# Designing an antibody Fv against a phosphopantetheine binding protein

The target is a phosphopantetheine binding protein from the Terrabacteria group, possibly a single domain of it: MRDQTVVDVVFEEWRSALGAEHPAEDDDFFAAGGDSQLALQMVSRIERRLDIRFPLEVLFIEGTLGSVLNACEERVSA

The starting Fv, numbered sequentially along each chain: VH: EVQLEQSGAELMKPGASVKISCKATGYTSTNSPTEWIKQRPGHSLEWIGEILHKDGVAYYNEKVKGKVTFTADASSNTAYMQLSSLTSEDSAVYYCARYHNLQEYWGQGTTLTVSS VL: DIELTQSPATLSVTPGDSVSLSCRASQSVHILVHWYQQKSHESPRLLIKYASQLMSGIPSRFSGSGSGTDFTLSINSVETEDFGVYFCQQSFLLPRTFGGGTKLDIK

Predicted starting complex, target first:
Amino acid sequence: MRDQTVVDVVFEEWRSALGAEHPAEDDDFFAAGGDSQLALQMVSRIERRLDIRFPLEVLFIEGTLGSVLNACEERVSA
Amino acid sequence: EVQLEQSGAELMKPGASVKISCKATGYTSTNSPTEWIKQRPGHSLEWIGEILHKDGVAYYNEKVKGKVTFTADASSNTAYMQLSSLTSEDSAVYYCARYHNLQEYWGQGTTLTVSS
Amino acid sequence: DIELTQSPATLSVTPGDSVSLSCRASQSVHILVHWYQQKSHESPRLLIKYASQLMSGIPSRFSGSGSGTDFTLSINSVETEDFGVYFCQQSFLLPRTFGGGTKLDIK
């Protein structure tokens, strides 16, 4: 069961960064046209909105929207 | 005021165990991970590992496997690191670090001295 | 483990000089390098994350650059409060590792 605040923030920032209208959890950030600069910008916005330190390496190693959601959920306030 | 308060200096004999604490005060979150870092005199910083407080998952540097155990207590917003089977190689300053509000906070350090 | 090699080991400068500190990784870490400052008898302080992102409250005379294996911390016009030891850290692969440090001394 996903945290709705995390879902709302991450989906919004993912859509904004990539121009994707209907992102799916298996979508890969770099395959969808992302690059290191877009990754850094998107993650910085997520960090501010969720008040977390996001492990940017997740994008370079796993790269999926689902992996971003998981990493955020592990770190947000209860 | 946001800060991490570590337990005080420890003087231990070889073979003993010690538990170092890192209490977060002024934090609005209990789930932010805690990292632990070792620094021996005249040496660089060494990453020991981290604990993800939400699910208790810990990641350890392989070099400390079997020596170090991390725990966390959500009710007191405190992380713990236990070191077992102490040797003189464990003599160091130990730091904890956590993120809050887009900043990284470090504890003041806990000096551990292991001498026979 | 990913090794980080910092050079020089010690750098002696006069306040007002501009300096660059090098950090080289044994393999690509993309932009996942961070820079810390440690003054005598103090805890480390995060200056720059992800190669180039200056942390809030850090003076703008500090900057970082690099990607892949070669990273640089630059200080434009060193001030007396900047003396201390500087460490780079990679967070790409576990275990996270630190460089050996560069000591910035007054000449």
């Amino acid at each position: 069961m996903r945290d709705q605040t995390v879902v709302d923030v991450v989906f919004e920032e993912w859509r904004s960064a990539l121009g994707a209208e209907h992102p799916a959890e298996d979508d890969d950030f770099f395959a969808a046209g992302g690059d290191s600069q877009l990754a850094l910008q998107m993650v910085s916005r997520i960090e501010r909105r969720l008040d977390i330190r996001f492990p940017l390496e997740v994008l370079f190693i796993e790269g999926t929207l689902g992996s971003v959601l998981n990493a955020c959920e592990e770190r947000v306030s209860a | 005021e946001v800060q991490l308060e570590q337990s005080g200096a420890e003087l231990m004999k070889p073979g003993a165990s010690v538990k170092i604490s890192c209490k977060a005060t002024g934090y609005t979150s209990t789930n932010s991970p805690t990292e632990w870092i070792k620094q021996r005199p005249g040496h660089s910083l060494e990453w020991i590992g981290e604990i993800l407080h939400k699910d208790g998952v810990a990641y350890y540097n392989e070099k400390v496997k079997g020596k170090v155990t991390f725990t966390a207590d959500a009710s007191s917003n405190t992380a713990y690191m236990q070191l077992s089977s102490l040797t003189s190689e464990d003599s160091a300053v130990y730091y904890c670090a956590r993120y809050h509000n887009l900043q990284e906070y470090w504890g003041q350090g806990t000096t551990l001295t292991v001498s026979s | 483990d990913i090794e980080l090699t910092q050079s020089p080991a010690t750098l002696s400068v006069t306040p007002g000089d501009s300096v660059s500190l090098s950090c080289r990784a044994s393999q690509s870490v993309h932009i996942l390098v961070h820079w810390y400052q440690q003054k005598s008898h103090e805890s480390p302080r995060l200056l720059i994350k992800y190669a180039s992102q200056l942390m809030s409250g850090i003076p703008s005379r500090f900057s970082g650059s690099g990607s892949g294996t070669d990273f640089t911390l630059s200080i434009n016009s060193v001030e007396t409060e900047d003396f201390g030891v500087y460490f780079c850290q990679q967070s790409f692969l576990l275990p996270r590792t630190f460089g050996g440090g560069t000591k910035l001394d007054i000449k």

Every structure and every effect on binding described here is computed, not measured.

## Contacts from both chains

Could arginine in place of heavy-chain Lys54, with threonine in place of light-chain Ile31, boost predicted binding?

Prediction: No, binding likely falls sharply, and the starting design remains the incumbent, the best so far. Lys54, in CDR-H2, hydrogen-bonds to the target's Glu73 backbone and rests on its Glu74. Ile31, in CDR-L1, covers target Leu40, Leu56 and Phe60. A smaller, polar threonine may suit that greasy patch poorly, but the design yields no reliable model to separate the mutations.

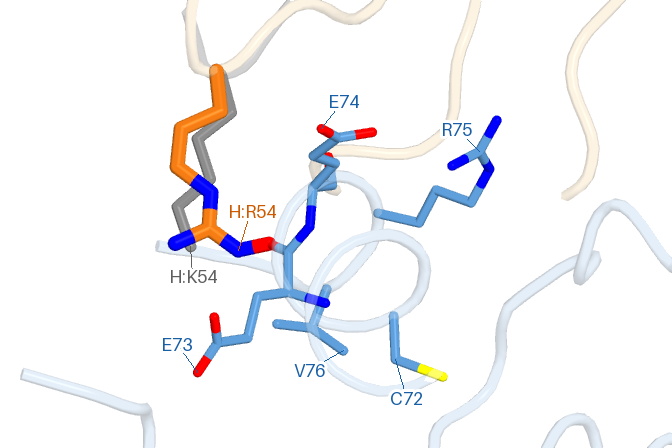
Arginine (orange) in place of heavy-chain Lys54 (gray), beside target Cys72 through Val76 (blue). The close-ups each come from a single predicted structure, whose polar contacts are dashed; the description keeps to bonds found in a majority of the models.

How would binding shift with valine in place of heavy-chain Tyr99 and serine in place of light-chain Tyr50?

Prediction: It would likely weaken greatly. Tyr99, in CDR-H3, lies against target Arg53. Tyr50, in CDR-L2, contacts target Leu40 and Leu56 and hydrogen-bonds to the target's Phe54 backbone. The new complex cannot be placed confidently, but removing two rings plausibly costs much contact surface.

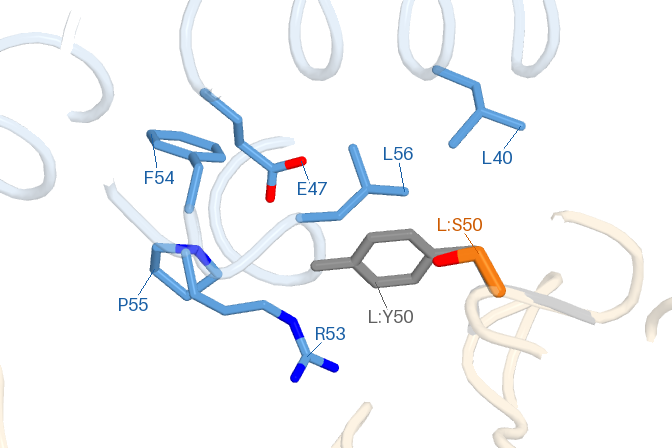
Serine in place of light-chain Tyr50, overlaid on the incumbent's pose near target Leu40, Phe54 and Leu56.

Suppose we skip leucine in place of heavy-chain Tyr99 with phenylalanine in place of light-chain Gln53. Would we miss a better predicted binder?

Prediction: No, expected binding declines steeply, and no dependable pose emerges. Leucine offers no flat ring to target Arg53, while phenylalanine cannot make the hydrogen bond from Gln53, in CDR-L2, to target Ser44. Either loss could matter.

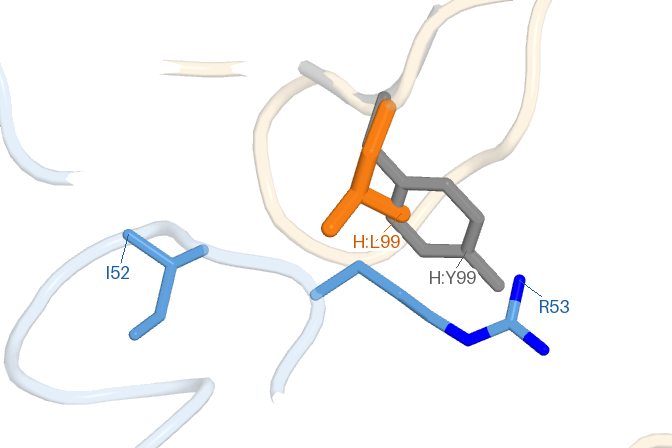
Leucine in place of heavy-chain Tyr99, overlaid on the incumbent's pose beside target Ile52 and Arg53.

Does phenylalanine in place of both heavy-chain Ser29 and Tyr99, with proline in place of light-chain His30, reduce binding?

Prediction: No, modelled binding holds about level, so the incumbent stays. Phe99 keeps the contact with target Arg53 and adds target Ile52, suggesting that the ring matters more than the hydroxyl. Pro30, in CDR-L1, meets target Phe60 as histidine does. Phe29, in CDR-H1, gives up serine's hydrogen bond to target Ser77.

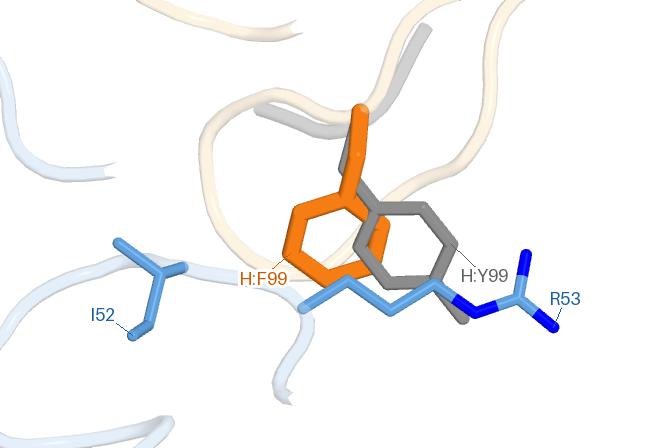
Phenylalanine in place of heavy-chain Tyr99, with target Ile52 and Arg53.

Is threonine in place of heavy-chain Lys54, with valine in place of heavy-chain Tyr99, enhancing, neutral or detrimental?

Prediction: Strongly detrimental, with no trustworthy pose. Threonine may be too short to reach target Glu73 and Glu74, and valine again removes the ring beside target Arg53. Every design lacking that ring fares badly, though each carries a second mutation.

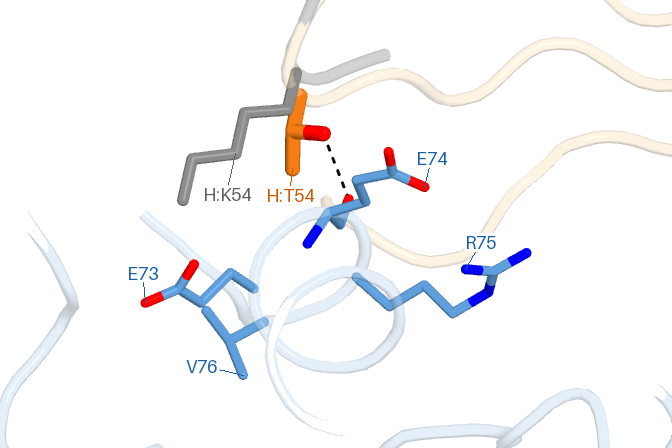
Threonine in place of heavy-chain Lys54, near target Glu73 through Val76.

## The heavy-chain loops

Could leucine in place of heavy-chain Asn31 and tryptophan in place of heavy-chain Leu102 raise predicted affinity?

Prediction: No, it likely drops a long way. Asn31, in CDR-H1, hydrogen-bonds to the target's Val76 backbone, which a leucine side chain cannot do. Leu102, in CDR-H3, sits against target Glu47 and Arg48, where tryptophan may be too bulky. Without a convincing model, both explanations remain guesses.

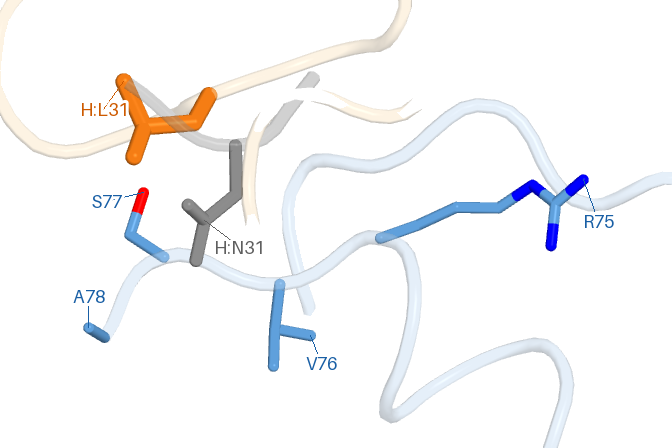
Leucine in place of heavy-chain Asn31, near target Arg75 through Ala78.

How would binding respond to phenylalanine in place of heavy-chain Ser29 and glycine in place of heavy-chain Leu102?

Prediction: It would probably stay about the same, and neither mutation is kept. The old contacts with target Ser77, Glu47 and Arg48 disappear, while heavy-chain Asn31 and Leu52 settle against target Ser77 and Glu74, respectively. Leu102 seems dispensable, perhaps because other contacts compensate.

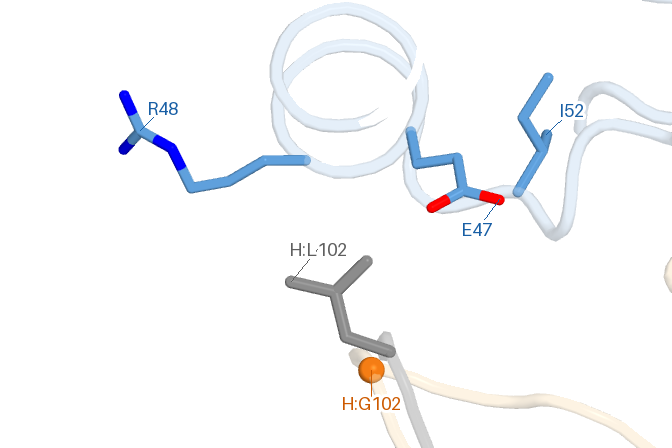
Glycine in place of heavy-chain Leu102, with target Glu47, Arg48 and Ile52.

Would passing over tyrosine in place of heavy-chain Ser32, with glutamate in place of heavy-chain Leu52, mean missing a better predicted binder?

Prediction: Yes, computed binding improves, and this design becomes the incumbent. Ser32, in CDR-H1, only grazes target Arg75. Tyr32 lies along the target's Asp51–Arg53 loop, hydrogen-bonding to Asp51 and the Ile52 backbone. In CDR-H2, Glu52 loses leucine's faint contact with target Glu74 and Arg75. The contacts point toward tyrosine, but neither mutation is tested alone.

Nearby, heavy-chain Asn31 moves from target Val76 to Asp51 and Ile52, and heavy-chain Glu50 gains a salt bridge with target Arg53. Target Glu47 loses its packing with heavy-chain Leu102 and its salt bridge with light-chain Lys49.

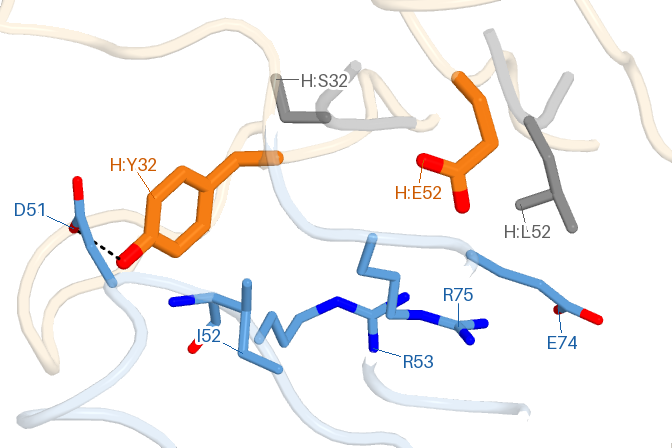
Tyrosine in place of heavy-chain Ser32 and glutamate in place of heavy-chain Leu52, with target Asp51 through Arg53, Glu74 and Arg75.

## The light chain around target Phe60

Does leucine in place of light-chain His30, with tyrosine in place of light-chain Leu32, reduce binding?

Prediction: Yes, severely. Both original CDR-L1 residues touch target Phe60, and Leu32 also nestles against target Leu56 and Glu57. Tyrosine may not fit this helical surface, although the model is too uncertain to show a clash.

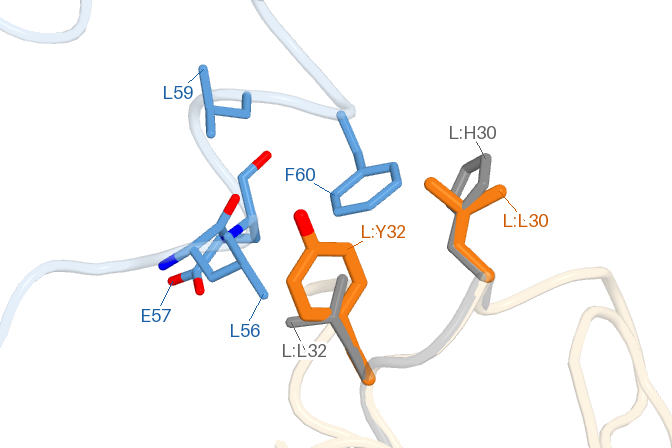
Leucine in place of light-chain His30 and tyrosine in place of light-chain Leu32, overlaid on the incumbent's pose near target Leu56, Glu57 and Phe60.

How would you classify proline in place of light-chain Leu32 with methionine in place of light-chain Phe92: enhancing, neutral or detrimental?

Prediction: Highly detrimental, leaving the pose unresolved. Proline has less reach than leucine toward target Leu56 and Phe60 and may distort the loop. In CDR-L3, methionine trades the rigid ring against target Ile61 for a flexible chain.

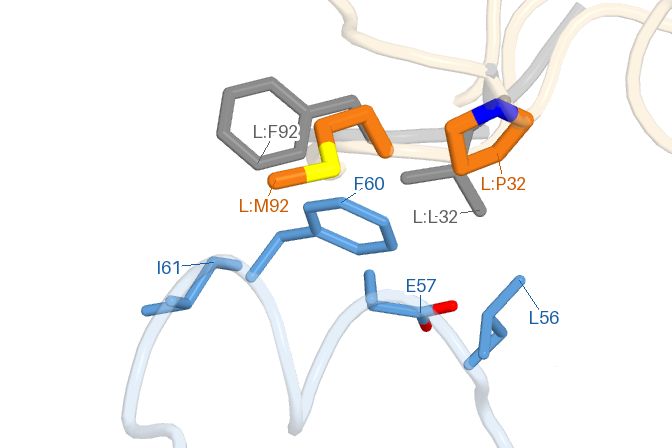
Proline in place of light-chain Leu32 and methionine in place of light-chain Phe92, overlaid on the incumbent's pose near target Leu56, Phe60 and Ile61.

Could aspartate in place of heavy-chain Tyr27 and phenylalanine in place of light-chain Leu32 tighten predicted binding?

Prediction: No, it likely becomes far weaker. Tyr27, in CDR-H1, hydrogen-bonds to target Asp51, which could repel an aspartate. Phenylalanine stays hydrophobic but may be the wrong shape for leucine's place between target Leu56 and Phe60. No credible pose is available to decide between these ideas.

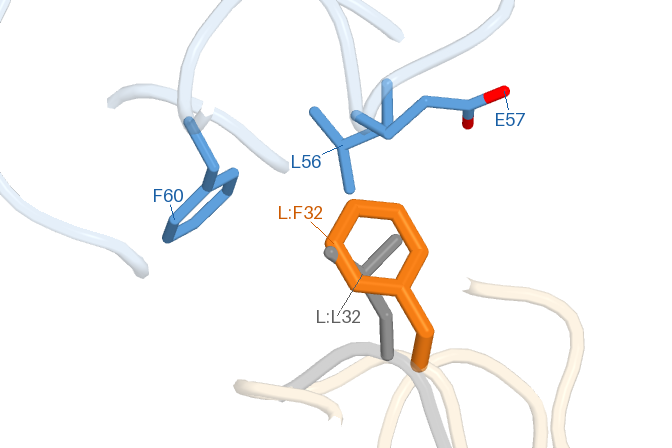
Phenylalanine in place of light-chain Leu32, with target Leu56, Glu57 and Phe60.

How would binding change with alanine in place of heavy-chain Ser29 and tryptophan in place of light-chain Leu32?

Prediction: It would likely weaken drastically, with no settled pose. Ser29 only brushes target Asp51 and is replaced without evident cost in earlier designs. Suspicion therefore falls on tryptophan crowding target Leu56, Glu57 and Phe60.

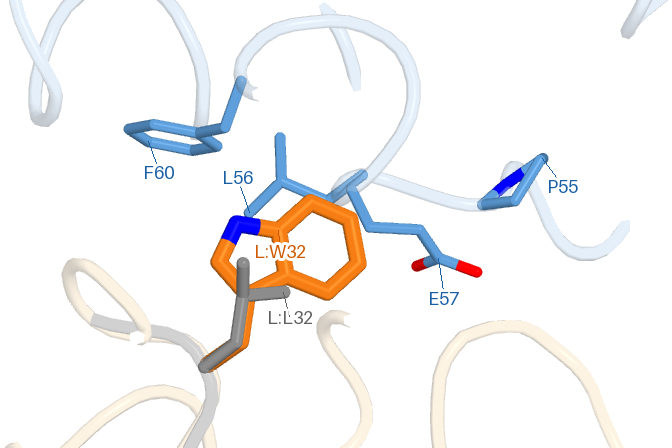
Tryptophan in place of light-chain Leu32, overlaid on the incumbent's pose near target Leu56, Glu57 and Phe60.

If we set aside tryptophan in place of light-chain Phe92 with tyrosine in place of light-chain Arg96, do we lose a better predicted binder?

Prediction: No, expected binding is much poorer. Arg96, in CDR-L3, pairs with target Glu57 in the starting design but sits near the like-charged target Arg53 in the incumbent. Removing that charge sounds helpful, yet the complex cannot be modelled confidently. Perhaps tryptophan is too large beside target Ile61, or Arg96 still contributes.

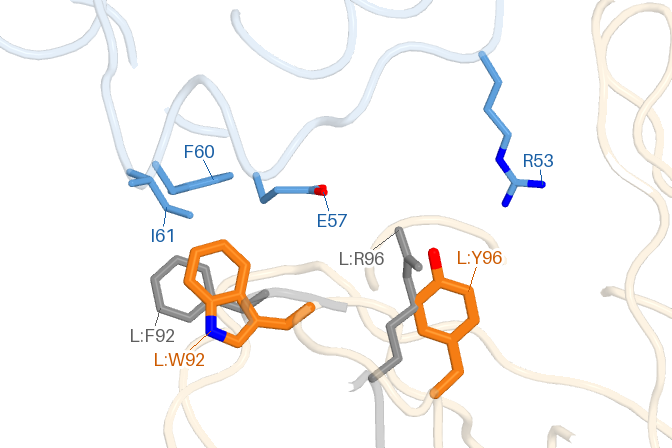
Tryptophan in place of light-chain Phe92 and tyrosine in place of light-chain Arg96, with target Arg53, Glu57, Phe60 and Ile61.

Does asparagine in place of light-chain His30, with leucine in place of light-chain Val33, reduce binding?

Prediction: Yes, greatly, and the binding geometry is uncertain. Asparagine may cover target Phe60 less well than the rings of histidine or proline. Val33 has no lasting target contact, so any effect there is presumably indirect, perhaps through the shape of CDR-L1.

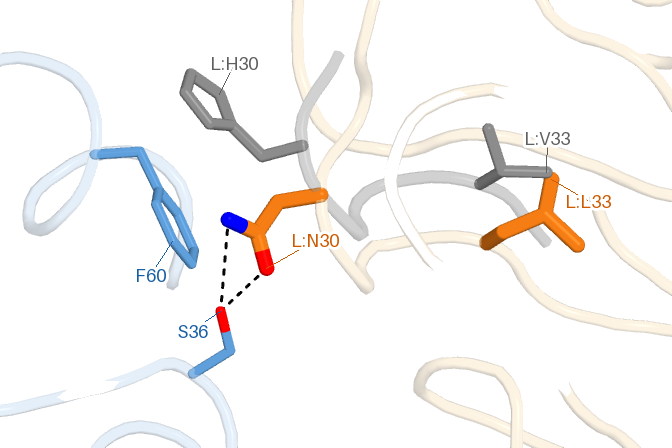
Asparagine in place of light-chain His30 and leucine in place of light-chain Val33, with target Ser36 and Phe60.

## The edges of the heavy-chain contact

Is alanine in place of heavy-chain Pro33, with tyrosine in place of heavy-chain Leu102, enhancing, neutral or detrimental?

Prediction: Detrimental, so the incumbent stands. Where Leu102 hardly reaches target Glu47, Tyr102 contacts target Ser44 and Arg48 and hydrogen-bonds to their backbones. However, Ala33 loses most of proline's contact with target Arg53, and its CDR-H1 neighbours Asn31 and Tyr32 let go of target Ile52. These losses may outweigh the new bonds.

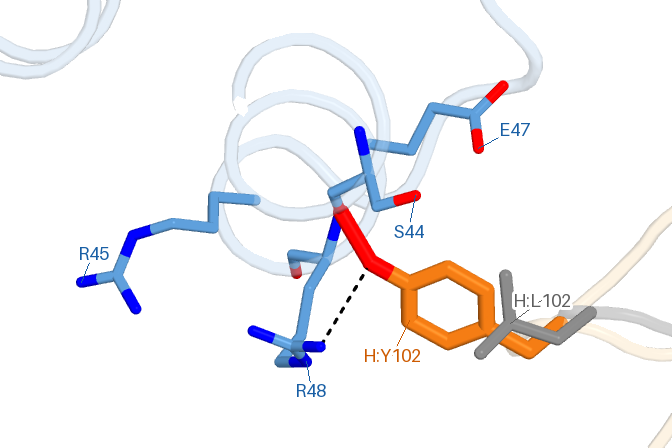
Tyrosine in place of heavy-chain Leu102, with target Ser44, Arg45, Glu47 and Arg48.

Could asparagine in place of heavy-chain Asp55 and lysine in place of heavy-chain Val57 boost predicted binding?

Prediction: Yes, binding likely improves, and both mutations join the incumbent. These CDR-H2 positions go from no stable contact to skimming target Glu74. Removing a negative charge and adding a positive one plausibly suits that acidic residue. Heavy-chain Glu52 also gains a salt bridge with target Arg75, and heavy-chain Asn31 meets target Ser77. Heavy-chain Lys54 trades a hydrogen bond to the target's Glu74 backbone for packing against its Val76, while light-chain Ile31 loses target Leu56.

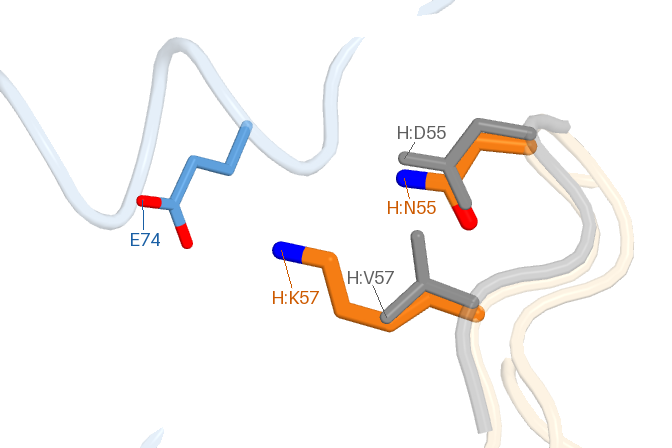
Asparagine in place of heavy-chain Asp55 and lysine in place of heavy-chain Val57, beside target Glu74.

How would binding shift with histidine in place of heavy-chain Lys54, tyrosine in place of heavy-chain His100 and serine in place of light-chain Leu54?

Prediction: It would probably strengthen, and all three mutations are kept. Lys54 lies along target Val76 through Ala78, hydrogen-bonding to the Val76 backbone. His54 instead bonds to the target's Glu74 backbone and rests on its Arg75 and Ser77, where a compact polar ring may fit well. Tyr100, in CDR-H3, gains a glancing contact with target Asp51, while light-chain position 54, in CDR-L2, has no steady partner before or after. No single mutation can be credited.

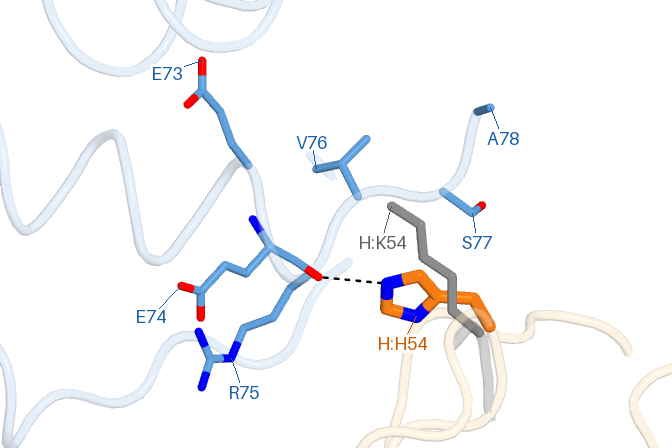
Histidine in place of heavy-chain Lys54, with target Glu73 through Ala78.

## The whole interface

This design is the best overall, predicted to bind far better than the start, with a moderately confident interface: VH: EVQLEQSGAELMKPGASVKISCKATGYTSTNYPTEWIKQRPGHSLEWIGEIEHHNGKAYYNEKVKGKVTFTADASSNTAYMQLSSLTSEDSAVYYCARYYNLQEYWGQGTTLTVSS VL: DIELTQSPATLSVTPGDSVSLSCRASQSVHILVHWYQQKSHESPRLLIKYASQSMSGIPSRFSGSGSGTDFTLSINSVETEDFGVYFCQQSFLLPRTFGGGTKLDIK

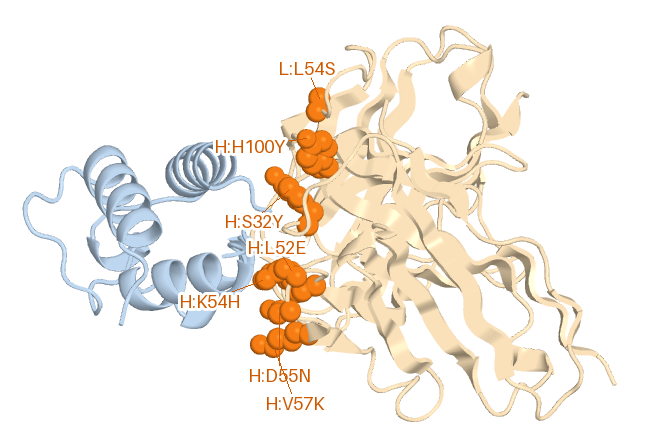
The final complex, with the target pale blue, the binder pale orange and side chains that differ from the start as orange spheres.

What does this target want from a binder? On its helical patch of Leu40, Leu56, Phe60 and Ile61, the predictions favor hydrophobic packing from light-chain Ile31, Leu32, Tyr50 and Phe92, with histidine or proline at light-chain position 30.

Along the target's Asp51–Arg53 loop, they favor a hydrogen-bonding tyrosine at heavy-chain position 32, flanked by Asn31 and Pro33, and an aromatic ring at heavy-chain position 99. Near target Glu74 through Ser77, they favor a polar, charge-matched CDR-H2 carrying Glu52, His54, Asn55 and Lys57.

The predictions argue against aromatic residues or proline at light-chain position 32, aliphatic residues at heavy-chain position 99 and large rings at heavy-chain position 102. Because every design combines mutations, each of these preferences remains an inference.